Interviewer: A nanobody on the ApeI dehydratase-like domain-containing protein from Cellvibrio faces exposed strand backbone beside a helix, with greasy and charged side chains intermingled. How does it cover the former without stranding the latter?

The target sequence: MVANTPVEVARRPVLIDVKVAQGHVDAQLLVTPELAGFAGHFPDFPILPGVVQLDWAIHYAQEFLLLDEPVVRVERLKFTCPISPNTQLQLSLIYDAGRASVDFRFYRPIEGLKGEDGARELLFSQGRLIYPTESVRT

The starting nanobody: EVQLVESGGGVVQPGGSLRLSCVASRIKSILKYMAWYRQTPGNQRDWLATIDSSGIPYYADSVKGRFTVSRDNAKNTVYLQMNSLRPEDTALYYCRDLRRGYWGQGTLVTVSS

Modelled complex:
Amino acid sequence: MVANTPVEVARRPVLIDVKVAQGHVDAQLLVTPELAGFAGHFPDFPILPGVVQLDWAIHYAQEFLLLDEPVVRVERLKFTCPISPNTQLQLSLIYDAGRASVDFRFYRPIEGLKGEDGARELLFSQGRLIYPTESVRT
Amino acid sequence: EVQLVESGGGVVQPGGSLRLSCVASRIKSILKYMAWYRQTPGNQRDWLATIDSSGIPYYADSVKGRFTVSRDNAKNTVYLQMNSLRPEDTALYYCRDLRRGYWGQGTLVTVSS
């Protein structure tokens, strides 16, 4: 009776590259079609659910900014453009210790002519993760 | 100062195998996220495989089923086992410590008859 249960479905993207500077993370992610977040969302037009994007931002903040405290709330959450399977996806995390917050942006660089000006990127979503402002030890 | 040294490259016939090693020296902490890449002249480096902090491997479609990444924490070493090699696998192979951003010097793999 064992082999009929799905064994394991990936919840998170593949980490291809990451650059970490004090308080700043920029990660290159591969959004694979096999991700659990695409199941049933939606037939013939897979789109990554917003709650999954939030889970990823929180996860990588834990891994690369060492923010192990639970997120208290999310502010300024916006979903601008859908994320599809095989999307070339970048994640920016910027920590602000004074506000105890992380600003996240999921985006993709837009190909353009060399030397072209301006913000050549496609923004998929953004938000601000708020953490506890006081030290809590257990 | 962290230093990554790749080794194990060489000349091999199509269908052959090679095992690449990436040894991290001057490092006191565990290798968490390590990745392998390759580069041909005039092209960007292509991602091949990542081994995450839990030891779970991930592969690019072009090498899935032929390449295996693994880690030996006691030796601070990451391996890339390459089987069923093809002429298009000819490249300079690099490892990278993703957490710290360091690159190795590369090891050349040539697959030719």

Designer: All structures and binding effects here are predictions, however plausible, and none is measured. Numbering is sequential along each chain, not an antibody scheme. Initially, binder Tyr37, Trp47, Thr50, Tyr58, Arg96 and Leu98 meet the target strand from Val14 to Val18, while binder Tyr33 and Arg99 reach the helix around target Phe64.

Interviewer: What would you anticipate from p.Thr50Ile with p.Arg96Phe?

Designer: A predicted decline, so the start remains the running best. In CDR2, Thr50 hydrogen-bonds to the target's Leu15 backbone; in CDR3, Arg96 forms a salt bridge with target Asp17. Neither hydrophobic replacement can do that, a plausible cost, though the variant has no reliable pose.

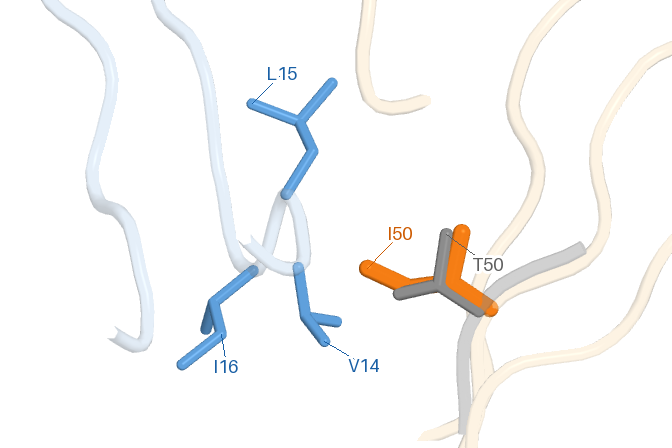
p.Thr50Ile overlaid on the earlier pose near target Val14, Leu15 and Ile16, with the old side chain gray, the new orange and target residues blue. Throughout, dashed lines are the polar contacts of just the one model drawn; the text counts only contacts that most of the models share.

Interviewer: Would dropping p.Tyr33Phe, p.Tyr58Asn and p.Leu98Phe mean missing a better binder?

Designer: No, predicted binding declines. Phenylalanine lacks the hydroxyl that CDR1's Tyr33 offers target Glu63, and may crowd Leu98's place against target Leu15, Asp17 and Val18. Binder Tyr58 rests on target Val14. With the new placement uncertain, I can't apportion blame.

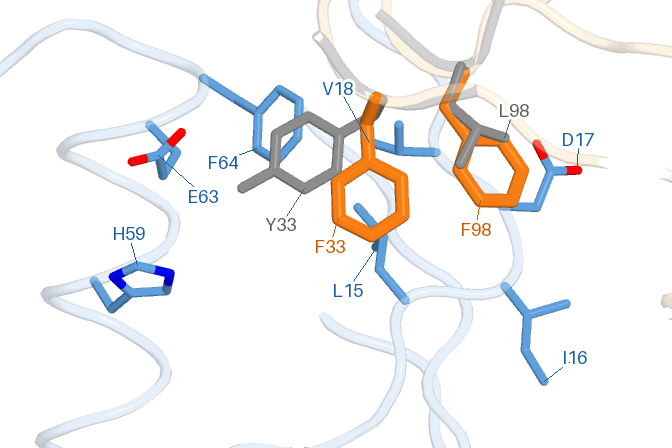
p.Tyr33Phe and p.Leu98Phe overlaid on the earlier pose near target Leu15, Val18 and Glu63.

Interviewer: Is p.Arg96Met with p.Leu98Glu favourable?

Designer: Unfavourable, the prediction says, and no dependable pose emerges. Methionine removes the positive partner of target Asp17, while glutamate puts negative charge where leucine touches that same acid. Repulsion is a reasonable inference.

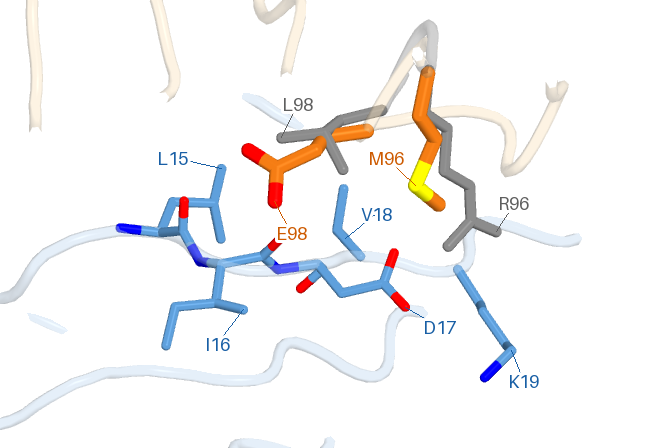
p.Leu98Glu and p.Arg96Met overlaid on the earlier pose near target Leu15, Asp17 and Val18.

Interviewer: What would you expect from p.Tyr33Val with p.Leu98Val?

Designer: Weaker predicted binding. Both original side chains cover target Leu15, and Tyr33 also reaches target Glu63 and Phe64. Valine is hydrophobic but perhaps too short; the modelled arrangement is too uncertain to tell.

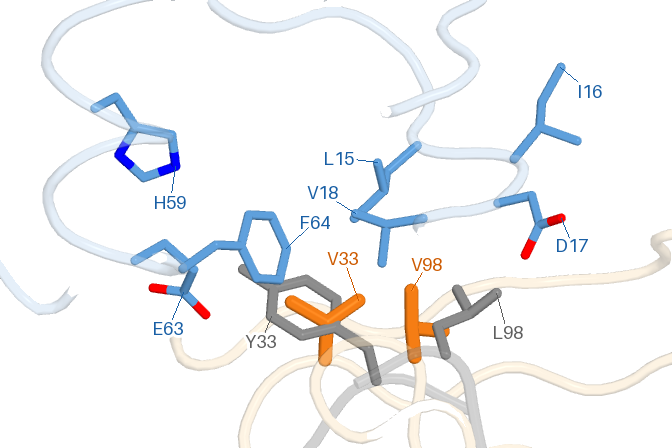
p.Leu98Val and p.Tyr33Val near target Leu15, Val18 and Phe64.

Interviewer: What outcome would you anticipate for p.Tyr58Val with p.Arg99Phe?

Designer: A predicted decline, without a trustworthy pose. Valine offers target Val14 less surface than tyrosine does. Binder Arg99 lies against target Phe64, where another ring might seem suitable, but it sacrifices flexibility and positive charge near target Glu63.

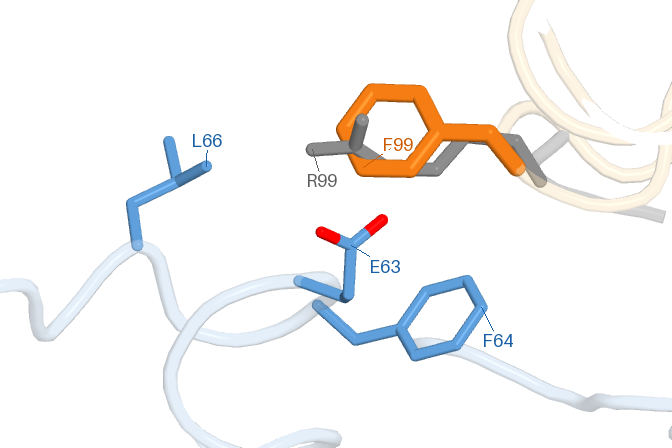
p.Arg99Phe near target Glu63, Phe64 and Leu66.

Interviewer: I'm tempted to drop p.Lys32Arg with p.Tyr58Asn. Would I miss a better binder?

Designer: Yes, predicted binding is far better, and this becomes the running best. In CDR1, Lys32 has no steady contact, whereas arginine forms a salt bridge with target Asp68, hydrogen-bonds to the Gln62 backbone and lies against Glu63 and Leu66. Its broad guanidinium group probably suits this acidic helix end. Binder Asn58 trades packing on target Val14 for a hydrogen bond to the Pro13 backbone.

The pose shifts too: binder Tyr33 gains target His59 and Tyr60, while binder Trp47 and Thr50 lose their contacts with target Ile16 and Leu15, respectively. Neither mutation earns sole credit.

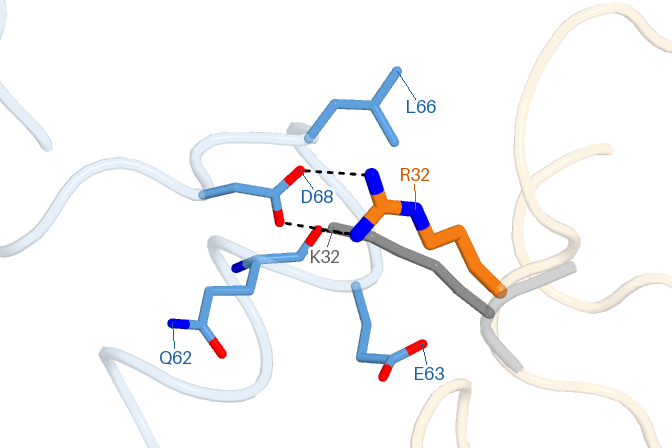
p.Lys32Arg near target Gln62, Glu63, Leu66 and Asp68, with the old binder overlaid on the new pose.

Interviewer: Is p.Tyr33Thr with p.Ser53His a favourable change?

Designer: No, it is predicted to be unfavourable. Threonine still touches target Glu63 and Phe64 but loses Leu15, His59 and Tyr60. In CDR2, His53 keeps serine's hydrogen bonds to target Glu63 and adds packing, apparently too little to offset the missing ring.

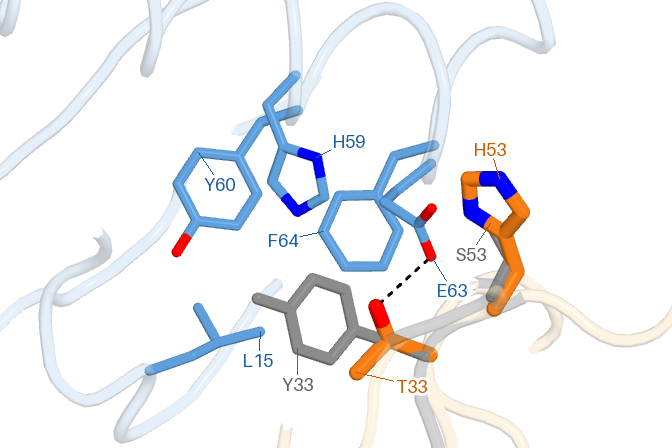
p.Tyr33Thr and p.Ser53His near target Leu15, His59, Tyr60 and Glu63.

Interviewer: What would you expect from p.Lys28Ile, p.Ser54Asp and p.Gly101Gln?

Designer: Stronger predicted binding, and all three enter the running best. In CDR3, Gly101 has no steady contact; glutamine hydrogen-bonds to the backbone of target Val18 and Val20 and rests on Lys19 and Val20. An amide, both donor and acceptor, suits exposed backbone. Binder Asp54 pairs with target Arg12, where serine only grazes Glu63. Position 28 stays unengaged.

As the pose shifts, binder Tyr37 and Trp47 regain target Ile16, while binder Arg32 exchanges several contacts for a salt bridge with target Glu63.

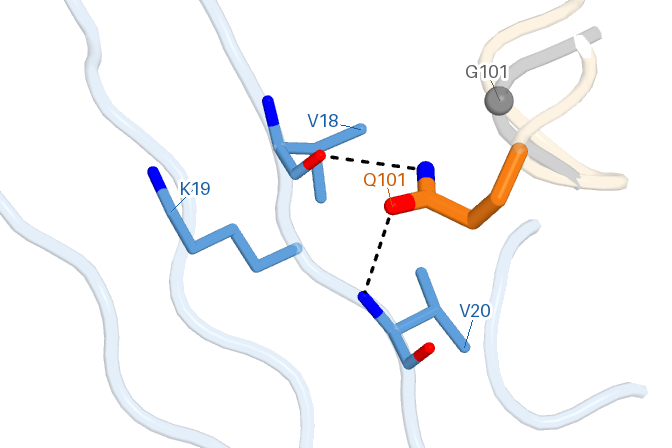
p.Gly101Gln near target Val18, Lys19 and Val20.

Interviewer: What would you anticipate from p.Tyr33Asp with p.Gln101Leu?

Designer: A large predicted decline, with no credible pose. Aspartate replaces the ring covering target Leu15 and Phe64 with a charge beside Glu63, and leucine cannot make glutamine's hydrogen bonds to the strand. Either could hurt.

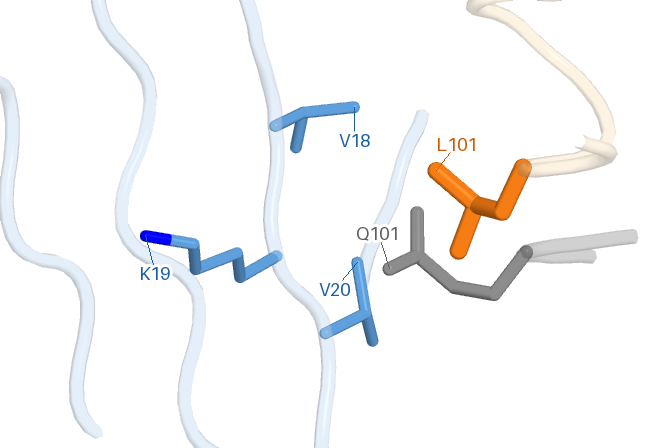
p.Gln101Leu near target Val18, Lys19 and Val20.

Interviewer: If I drop p.Ser29Gly with p.Gly55Ser, do I miss anything?

Designer: No, predicted binding is about the same, so the running best stands. Neither loop position steadily touches the target before or after. Binder Arg99 picks up target Leu66, without evident benefit.

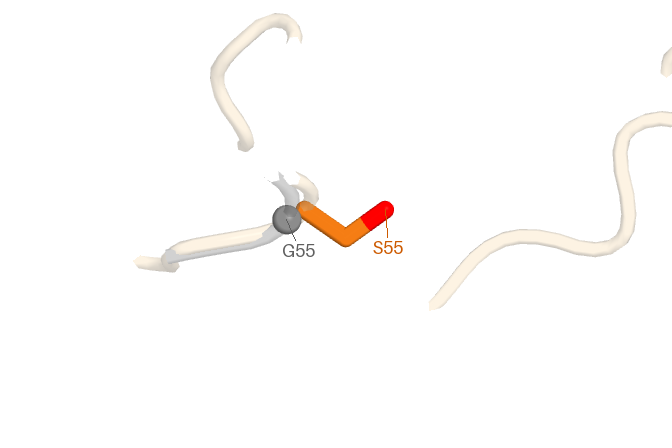
p.Gly55Ser, with no target residue close enough to draw.

Interviewer: Are p.Thr50Ile, p.Asn58Ala and p.Arg99Gln favourable together?

Designer: Strongly unfavourable, by prediction, and the placement is unresolved. In the running best, Thr50 again bonds to the target's Leu15 backbone, Asn58 touches target Val14, and Arg99 pairs with target Glu63 while covering Phe64. The mutations remove a hydroxyl, some surface and a charge, and those losses may add up.

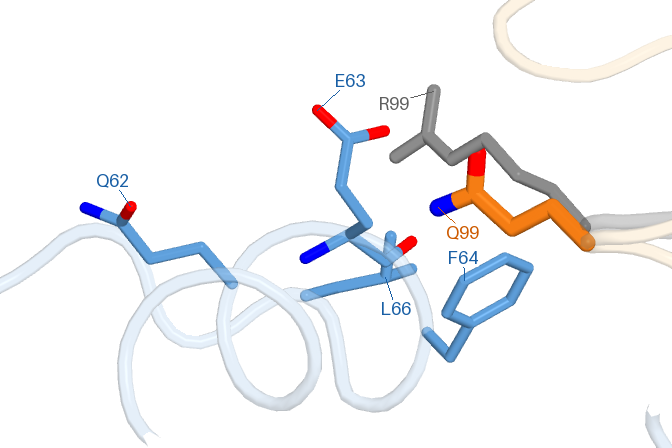
p.Arg99Gln overlaid on the earlier pose near target Glu63 and Phe64.

Interviewer: What would you expect from p.Ser29Gly with p.Ile30Lys?

Designer: Stronger predicted binding; both join the running best. Neither CDR1 position has steady target contacts, old or new, so direct interactions don't explain it. Nearby, binder Arg32 recovers its Gln62 backbone bond and its packing on target Glu63 and Leu66, although binder Asp54 and Arg99 lose their salt bridges. Altered loop shape or charge may help.

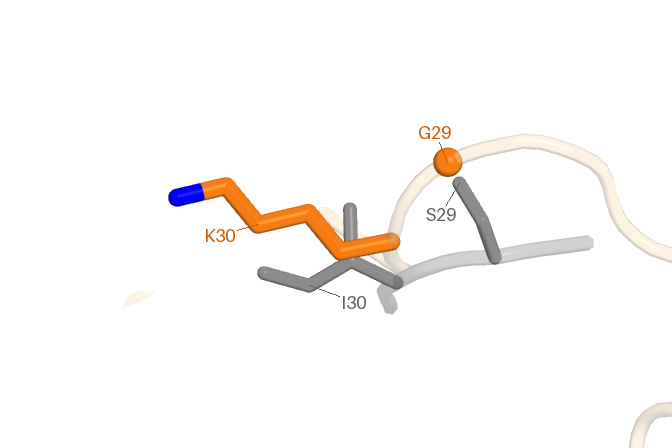
p.Ser29Gly and p.Ile30Lys, with the old binder overlaid on the new pose and no target residue close enough to draw.

Interviewer: What would you anticipate from p.Arg32Phe, p.Tyr33Trp and p.Arg99Leu?

Designer: A large predicted decline. Phenylalanine merely brushes target Leu66, giving up arginine's bonds to Gln62, Glu63 and Asp68. Tryptophan preserves tyrosine's packing but hydrogen-bonds to target Glu63 instead of His59. Leucine keeps target Phe64 and loses Leu66. Removing positive charge from this acidic patch seems the likeliest cost.

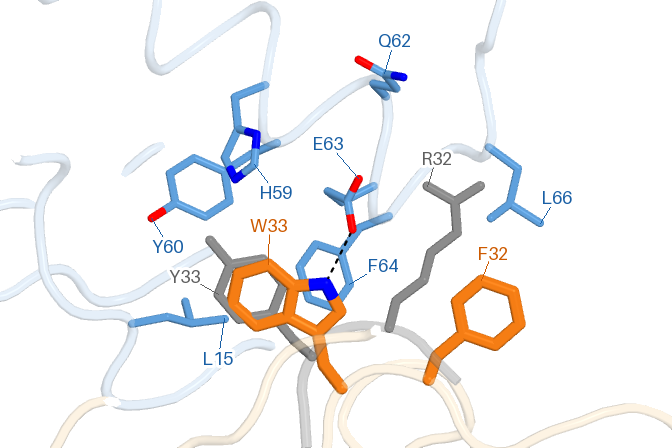
p.Tyr33Trp and p.Arg32Phe near target His59, Glu63, Phe64 and Leu66.

Interviewer: Would dropping p.Tyr33Phe with p.Ser53Asp mean missing a better binder?

Designer: No, predicted binding falls. Phenylalanine retains the packing but loses the hydrogen bond to target His59. Aspartate replaces serine's bond to target Glu63 with a neighbouring like charge, and binder Arg32 loses target Gln62, Leu66 and Asp68. Packing alone apparently cannot compensate.

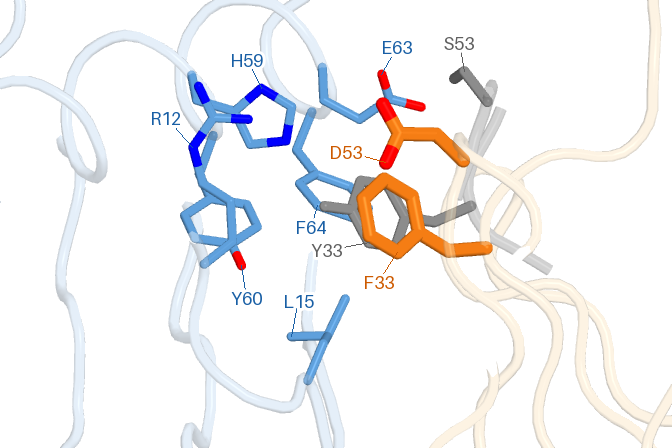
p.Tyr33Phe and p.Ser53Asp near target His59, Tyr60, Glu63 and Phe64.

Interviewer: Is p.Arg96Asp with p.Leu98Lys favourable?

Designer: It is predicted to be highly unfavourable. Aspartate loses arginine's salt bridge to target Asp17 and its bond to the Val18 backbone. Lysine keeps target Val18 but loses Leu15 and Phe64. The pose shifts, and binder Tyr37 releases target Ile16. Moving the positive charge along CDR3 seems to preserve neither residue's role.

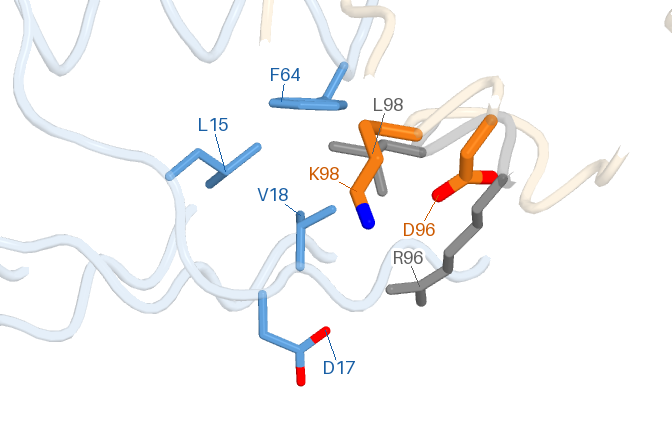
p.Leu98Lys and p.Arg96Asp near target Leu15, Asp17, Val18 and Phe64.

Interviewer: Which design comes out best overall?

Designer: The one carrying p.Lys28Ile, p.Ser29Gly, p.Ile30Lys, p.Lys32Arg, p.Ser54Asp, p.Tyr58Asn and p.Gly101Gln. It is predicted to bind far better than the start, with a confidently modelled interface.

Its sequence: EVQLVESGGGVVQPGGSLRLSCVASRIIGKLRYMAWYRQTPGNQRDWLATIDSDGIPNYADSVKGRFTVSRDNAKNTVYLQMNSLRPEDTALYYCRDLRRQYWGQGTLVTVSS

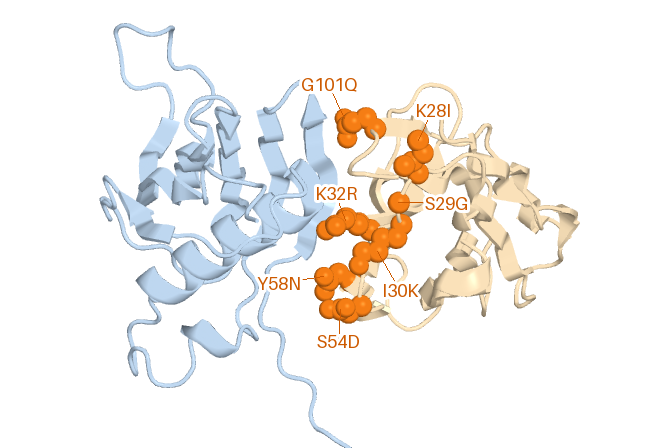
The final complex, with the target pale blue, the binder pale orange and side chains differing from the start as orange spheres.

Interviewer: What does this target want from a binder?

Designer: Along the strand, the predictions favor polar partners for exposed backbone: binder Thr50 for target Leu15, Tyr37 for Ile16, and Gln101 for Val18 and Val20, with Arg96 countering target Asp17. Hydrophobic cover comes from binder Leu98 over target Leu15, Val18 and Phe64, and Trp47 over Val14 and Ile16; the smaller Asn58 suffices beside target Val14.

At the helix, they favor a ring with a hydroxyl at binder 33, arginine at 32 for target Glu63 and Asp68, a neutral hydrogen-bonding group at 53, and arginine at 99 across target Phe64 and Leu66.

They argue against acids facing target Asp17 or Glu63, shrinking binder Tyr33, charging Leu98, and trading polar anchors for hydrophobic side chains. Since every round combines mutations, each individual preference remains an inference.